The target is YunG, with the sequence: MTADFATPYVLYESLKSAWSSESSASWSTENPAKGQCSVTSLIVQDIFGGSILKTKTYGGTHFYNLIDGVRWDMTVSQFDRPIPFEDKPTTRDEAMADTSEPQYQALRYRLGI

The starting binder is a nanobody, numbered sequentially along its chain, with the sequence: EVQLVESGGGLVKPGGSLRLSCAASGFDGPFNIMAWFRQAPGKEREFVSAISINGYTNYADSVKGRFTISRDNAKNSLYLQMNSLRAEDTAVYYCAALRFSTGSRAKSYWGQGTLVTVSS

Folding the sequences together gives this model.
Amino acid sequence: MTADFATPYVLYESLKSAWSSESSASWSTENPAKGQCSVTSLIVQDIFGGSILKTKTYGGTHFYNLIDGVRWDMTVSQFDRPIPFEDKPTTRDEAMADTSEPQYQALRYRLGI
Amino acid sequence: EVQLVESGGGLVKPGGSLRLSCAASGFDGPFNIMAWFRQAPGKEREFVSAISINGYTNYADSVKGRFTISRDNAKNSLYLQMNSLRAEDTAVYYCAALRFSTGSRAKSYWGQGTLVTVSS
Repeated sequence: MTADFATPYVLYESLKSAWSSESSASWSTENPAKGQCSVTSLIVQDIFGGSILKTKTYGGTHFYNLIDGVRWDMTVSQFDRPIPFEDKPTTRDEAMADTSEPQYQALRYRLGI
Repeated sequence: EVQLVESGGGLVKPGGSLRLSCAASGFDGPFNIMAWFRQAPGKEREFVSAISINGYTNYADSVKGRFTISRDNAKNSLYLQMNSLRAEDTAVYYCAALRFSTGSRAKSYWGQGTLVTVSS
């Protein structure tokens, strides 16, 4: 049994359908992950625990996750070129400030959590 | 203990249809997310489709328009209606489920698989 390895794949596939204009104003069918990094990192932390990481991009602060020592970036597809992964620690409060309670609740609802 | 059991696999000609079922036991409430994956000989397991407890669905591009996922939360059952089958759909199909636990990480569960063979 590969504990929990398959679980991120199930979540990621569900996220592609759950991202919407209600979870990010930048959403589009062409780039459904655009603007979703903070709200998604909060959800990943809710489901798997761990911590939230950040890095600077030319488009601003990008949030992602550290779970059991492994980097998880479920929204990396929003970028059309490689980004620097600085792996800087951050807080749930900082990630939440980059989104809003309604956007966070919208993503949770569509995921069934 | 939680068990997922697939059924409905078999041999079918190209253009035909099959309906897969997955029955869950050993768990009192509905799973947050249920999904189908498949694995063809010599290939990695790949995503087919998922459905949330609230009915939101997702499909791999290769099956969109041909496959329909559904679930019955009261019966803890998952279904996959497969139409317009092609030889490339030949694989073992696995049921998967994701359950969120209070105060701990989510748990995933997998069935043993059911074989679908699409051949003349």

All structures and binding effects described here are predicted by computation, and none is measured in a laboratory.

The first step, Ala35Phe in the binder's CDR1, ranks far lower than the starting design, which remains the baseline. Ala35 only grazes target Val10, and with phenylalanine in its place the complex can no longer be modelled reliably. A small residue with little contact does not necessarily border an empty pocket, and here there is probably no room for a ring.

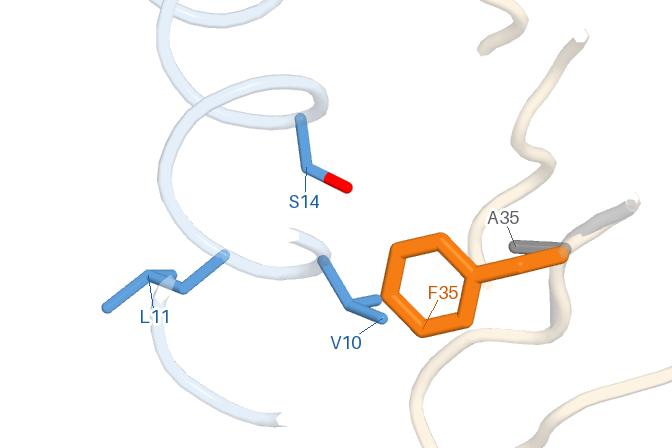
Ala35Phe is overlaid on the baseline pose near target Val10, Leu11 and Ser14, with the old side chain gray, the new one orange and target residues blue. Dashes in these pictures mark polar contacts in a single prediction; the text goes by what most predictions agree on, which may be fewer bonds.

Ser52Phe, in CDR2, has a negative predicted effect and is dropped. The serine lies lightly against target Arg110 and Leu111, whereas the phenylalanine variant has no dependable placement. The likely difficulty is fitting a bulky, rigid side chain against the end of this target helix.

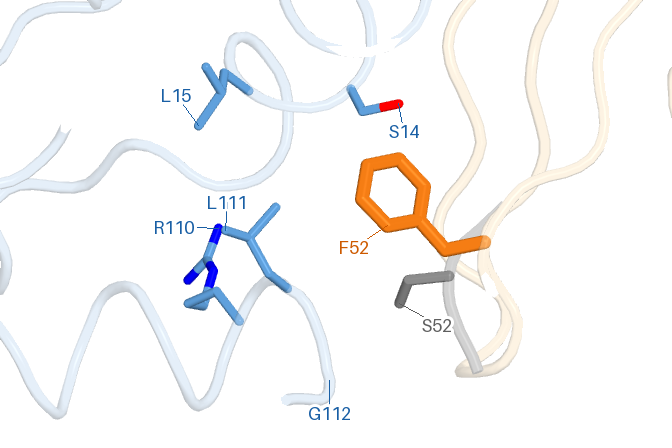
Ser52Phe is shown with target Ser14, Leu15, Arg110, Leu111 and Gly112.

Ser52Thr/Ser104Arg ranks about level with the baseline and is not kept. Thr52, only a methyl group larger than serine, hydrogen-bonds to the backbone of target Arg110 and rests against Leu111. In CDR3, Ser104 hardly reaches target Ile47, while Arg104 extends over Gln45, Asp46 and Gly49 of the target. The binder's Arg105 also gains a backbone hydrogen bond with target Ile47. However, Arg104 approaches target Arg92, and repulsion between the positive charges may offset these gains.

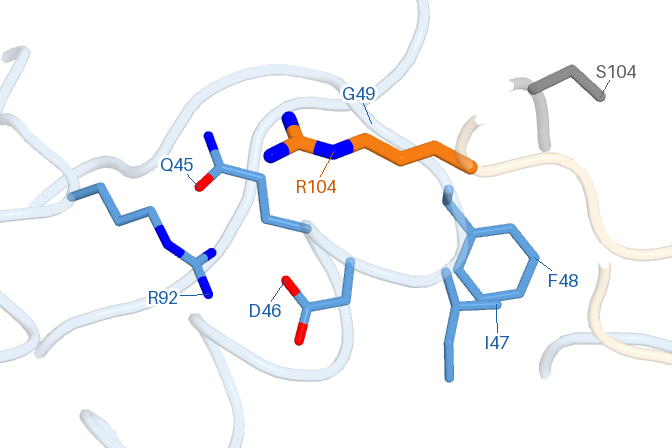
Ser104Arg is shown with target Gln45 through Gly49 and Arg92.

The predicted effect of Arg105Ile, in CDR3, is neutral, so arginine stays. Arginine brushes target Ile47 and Phe48, and isoleucine brushes only Ile47. Binder Asn58 loses its packing against target Glu13, and binder Ala106 its backbone hydrogen bond to target Ile47, which suggests that neither contact is decisive.

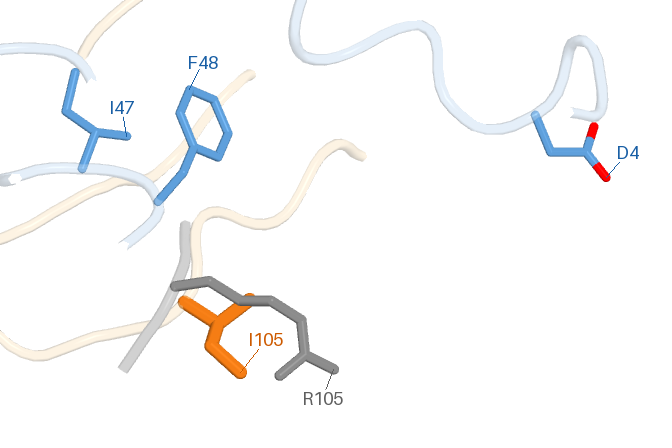
Arg105Ile appears beside target Asp4, Ile47 and Phe48.

Asn54Leu/Thr57Asn/Leu98Val ranks lower and is discarded. In the baseline's CDR2, Asn54 lies against target Tyr109 and hydrogen-bonds to its backbone, while the backbone of Thr57 bonds to target Ser17. Leu98 in CDR3 covers target Thr7 and Val10. The variant's position on the target is uncertain. Leucine cannot make asparagine's side-chain hydrogen bond, and valine has less reach than leucine, but the loss cannot be assigned to any one substitution.

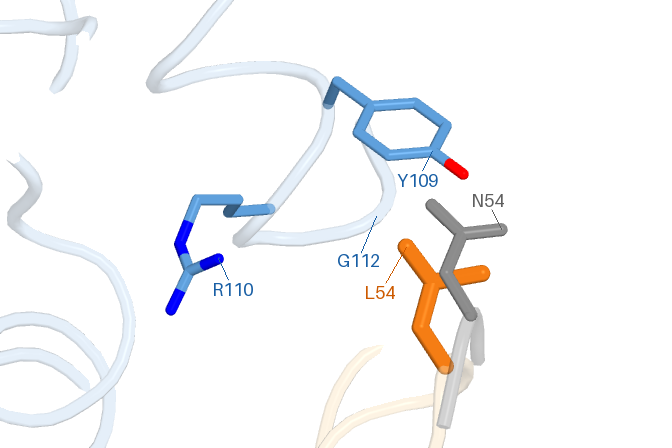
Asn54Leu is shown with target Tyr109, Arg110 and Gly112.

Arg105Tyr leaves the ranking essentially unchanged, and the baseline stands. The ring makes only a glancing contact with target Ile47, no more than arginine offers. Binder Ser108 gains a backbone hydrogen bond to target Thr7, while binder Asn58 loses packing and a hydrogen bond with target Glu13. In this setting, position 105 seems to accept charged, aliphatic and aromatic side chains alike.

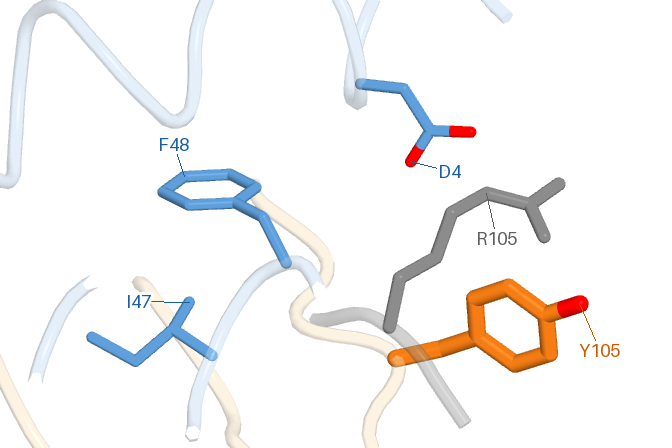
Arg105Tyr appears beside target Asp4, Ile47 and Phe48.

Ile53Leu/Ser108Leu ranks far higher and becomes the baseline. In CDR2, either residue at position 53 rests against target Gly112. In CDR3, Ser108 touches and hydrogen-bonds to target Thr7, whereas Leu108 gives up that bond and spreads across Ala6, Thr7 and Val10 of the target helix. In the binder's framework, Phe47 gains contact with target Tyr9 and Trp110 loses contact with target Ala6. Covering the helix's methyl-rich surface with a nonpolar side chain is a plausible source of the gain, although the two substitutions are not tested separately.

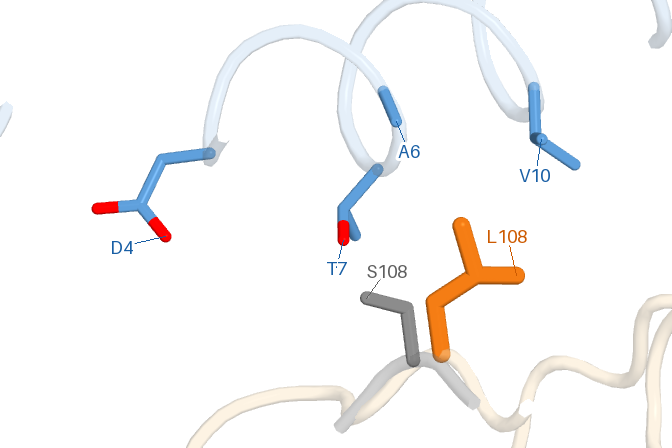
Ser108Leu is shown with target Asp4, Ala6, Thr7 and Val10.

For Ile33Gly/Asn54Pro/Arg105Thr, the predicted effect is strongly negative, and the combination is set aside. In CDR1, Ile33 sits against target Val10, which glycine scarcely reaches. Pro54 exchanges asparagine's contacts with target Tyr109 for packing against Ser17. In the current baseline, Arg105 hydrogen-bonds to the backbone of target Phe48 and forms a salt bridge with target Asp68, and threonine keeps neither interaction.

The whole binder also shifts. Its Trp110 regains target Ala6, but its Asn32 parts from target Gly112 and Ile113, and its Ser52 from target Leu111. Lost nonpolar bulk, lost charge pairing and altered loop shape could all contribute.

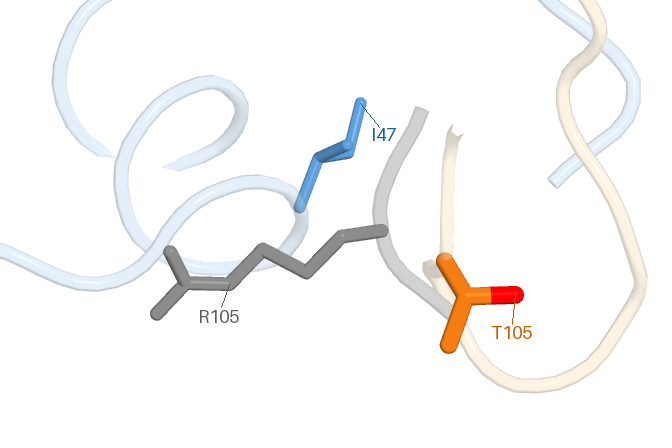
Arg105Thr is shown near target Ile47, with the earlier binder overlaid on the new pose.

Tyr56Phe, in CDR2, ranks about the same as the baseline and is not adopted at this step. Tyrosine lies against target Arg110, and phenylalanine against both Tyr109 and Arg110. The hydroxyl appears dispensable, as expected if the residue mainly offers a flat surface to the long arginine side chain.

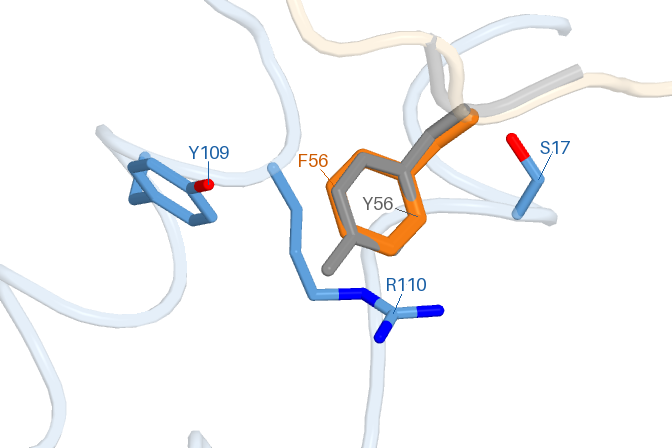
Tyr56Phe is shown with target Ser17, Tyr109 and Arg110.

Ala50Arg/Thr57Val/Phe100His ranks far lower, leaving the baseline in place. Before the change, Ala50 in CDR2 just reaches target Ser14, the backbone of binder Thr57 bonds to target Ser17, and Phe100 in CDR3 contacts target Ile47 and Ile113. Afterward, no trustworthy arrangement of the complex emerges. Arginine may be too large for the alanine site, and the more polar histidine may suit the isoleucines poorly, but this step cannot separate the causes.

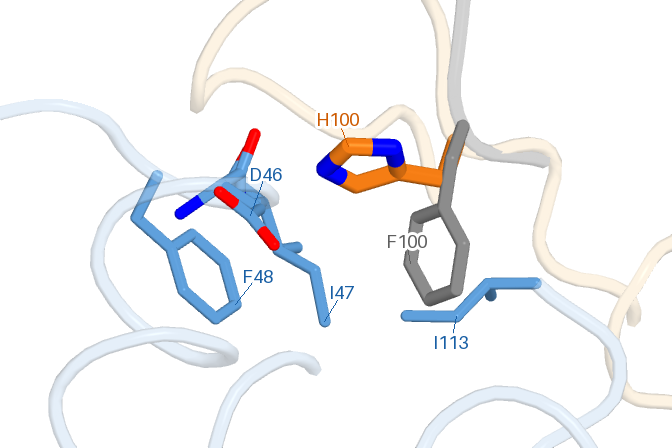
Phe100His is overlaid on the baseline pose near target Asp46, Ile47, Phe48 and Ile113.

Leu108Ile has no appreciable predicted effect, so leucine is retained. Where leucine spans target Ala6, Thr7 and Val10, isoleucine, which branches closer to the backbone, engages only Ala6. Binder Trp110 returns to that same alanine and may compensate. The exact shape of the aliphatic side chain thus seems to matter little.

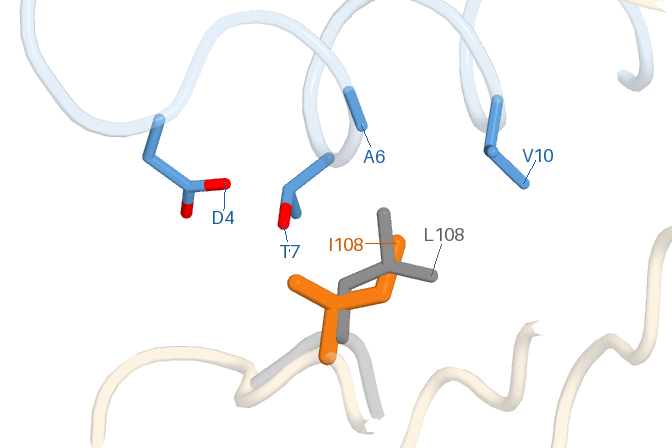
Leu108Ile appears beside target Asp4, Ala6, Thr7 and Val10.

Asn54Pro, made alone, has a positive predicted effect and is carried forward. Asparagine touches target Tyr109 and hydrogen-bonds to its backbone. Proline cannot donate that bond, but fits against target Tyr109, Arg110 and Gly112, where the helix gives way to a loop. Broader packing, perhaps with a stiffer CDR2, seems to outweigh the lost bond. The earlier decline with Ile33Gly/Asn54Pro/Arg105Thr therefore probably arises from the other substitutions or from the combination.

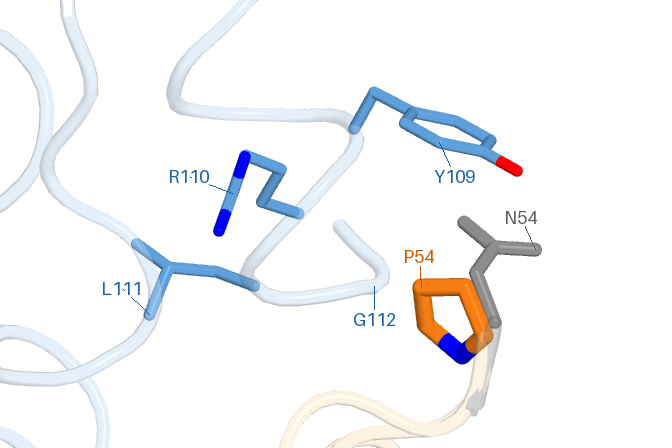
Asn54Pro is shown with target Tyr109, Arg110, Leu111 and Gly112.

With Pro30Ser, in CDR1, the design ranks higher and becomes the new baseline. Neither residue makes a lasting contact with the target, so direct interactions do not explain the result. Binder Ile33 gains packing against target Leu11 and binder Leu98 against target Val10, while binder Asn32 loses its contact with target Ile113. Removing proline's backbone constraint may let the loop settle differently.

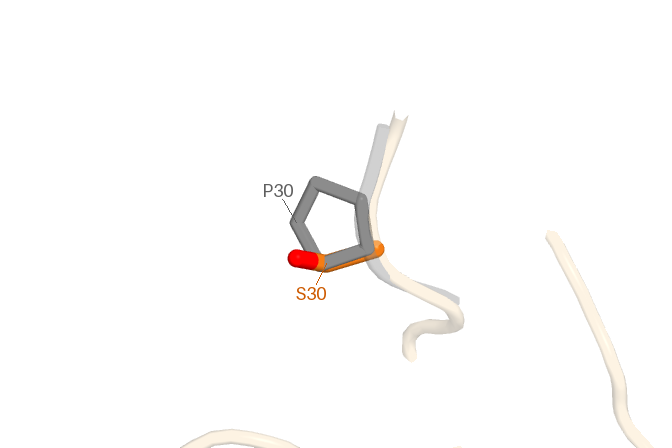
Pro30Ser is shown with no target residue close enough to be drawn.

Asn58Thr, in CDR2, is neutral in its predicted effect and is not kept. Asparagine hydrogen-bonds to both the backbone and side chain of target Glu13 and leans on Lys16. Threonine preserves the backbone bond, contacts both residues and bonds to target Ser17 in place of the glutamate side chain. One small polar residue apparently serves as well as the other.

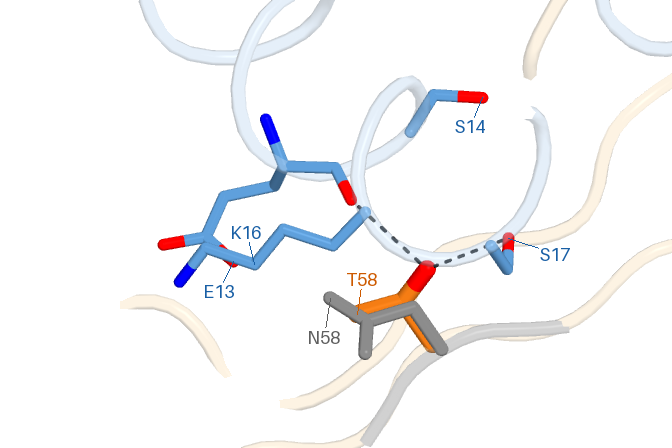
Asn58Thr appears beside target Glu13, Ser14, Lys16 and Ser17.

Tyr56Thr ranks lower, and tyrosine stays. The ring's packing against target Arg110 is replaced by a hydrogen bond to that residue's backbone and contact with target Ser17. Binder Asn32 regains target Ile113 and binder Asn58 bonds to target Ser17, but binder Ile33 loses target Leu11. Since phenylalanine is tolerated here and threonine is less suitable, the aromatic surface seems worth more than the added polar contacts.

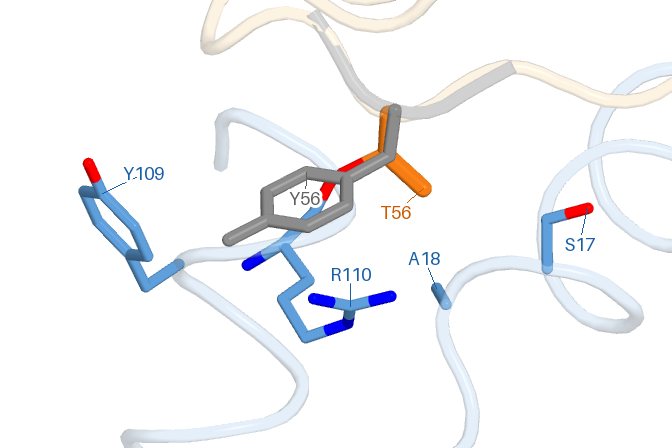
Tyr56Thr is shown with target Ser17, Ala18, Tyr109 and Arg110.

Asn32Glu/Ile33His/Leu98Arg ranks far lower and is rejected. In the baseline, binder Asn32 hydrogen-bonds to the backbone of target Gly112, Ile33 meets target Leu11 and Ser14, and Leu98 covers target Val10. The variant cannot be placed with any certainty. Burying polar or charged groups against a largely nonpolar helix face is probably costly, though each substitution's share is unknown.

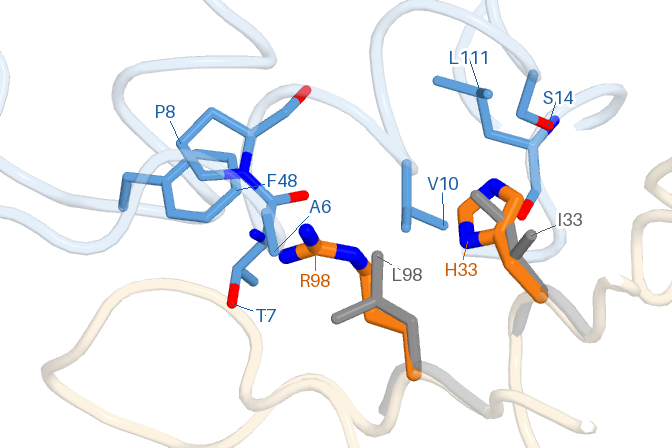
Ile33His/Leu98Arg is overlaid on the baseline pose near target residues including Thr7, Val10, Ser14, Phe48 and Leu111.

The predicted effect of Tyr56Phe/Thr57Ala/Phe100Ile is positive, and all three substitutions are kept. Phe56 adds target Tyr109 to the existing contact with Arg110. Ala57 only skims target Ser17, without the backbone hydrogen bond that threonine makes. Ile100 preserves phenylalanine's contacts with target Ile47 and Ile113, and binder Asn32 also gains packing against Ile113. Because Tyr56Phe alone is neutral on an earlier baseline, the gain may come from position 57, position 100 or the combination, but the contacts do not settle which.

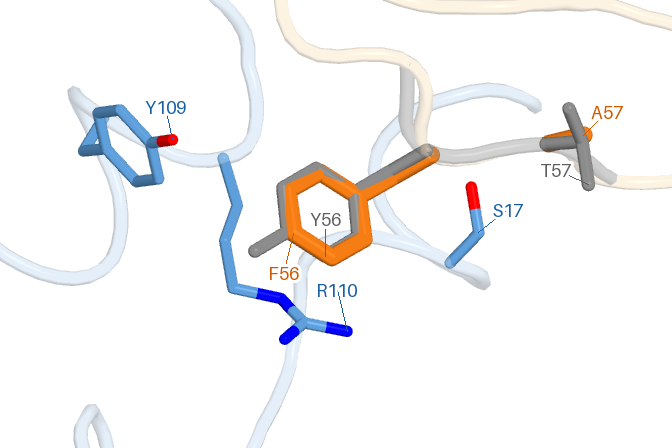
Tyr56Phe/Thr57Ala is shown with target Ser17, Tyr109 and Arg110.

The best design overall carries Pro30Ser/Ile53Leu/Asn54Pro/Tyr56Phe/Thr57Ala/Phe100Ile/Ser108Leu. It ranks far higher than the starting nanobody, and its interface is predicted with confidence. Its sequence is: EVQLVESGGGLVKPGGSLRLSCAASGFDGSFNIMAWFRQAPGKEREFVSAISLPGFANYADSVKGRFTISRDNAKNSLYLQMNSLRAEDTAVYYCAALRISTGSRAKLYWGQGTLVTVSS

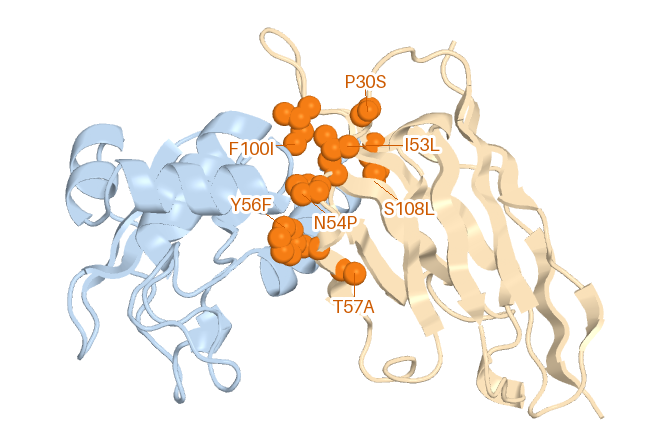
The whole final complex is shown with the target pale blue, the binder pale orange and the side chains that differ from the start as orange spheres.

Against YunG, the predictions favor nonpolar coverage of the target helix around Ala6, Thr7, Tyr9, Val10 and Leu11, supplied by aliphatic residues at binder positions 33, 98 and 108 and by framework Phe37 and Phe47. Against target Tyr109 through Gly112, they favor proline at binder position 54, an aromatic ring at 56 and a small hydroxyl-bearing residue at 52. A hydrophobic residue at 100 spans target Ile47 and Ile113. Polar contacts come from binder Asn32 at the backbone of target Gly112, asparagine or threonine at 58 beside target Glu13, and Arg105 at target Asp68, although the value of that salt bridge is not isolated. Away from direct contact, serine is preferred to proline at 30.

The predictions disfavor bulky rings at binder positions 35 and 52 and loss of the ring at 56. Less certainly, because the evidence comes from combined substitutions, they also argue against arginine at 50 and against stripping away the side chain at 33 or placing polar or charged groups at 33, 98 and 100.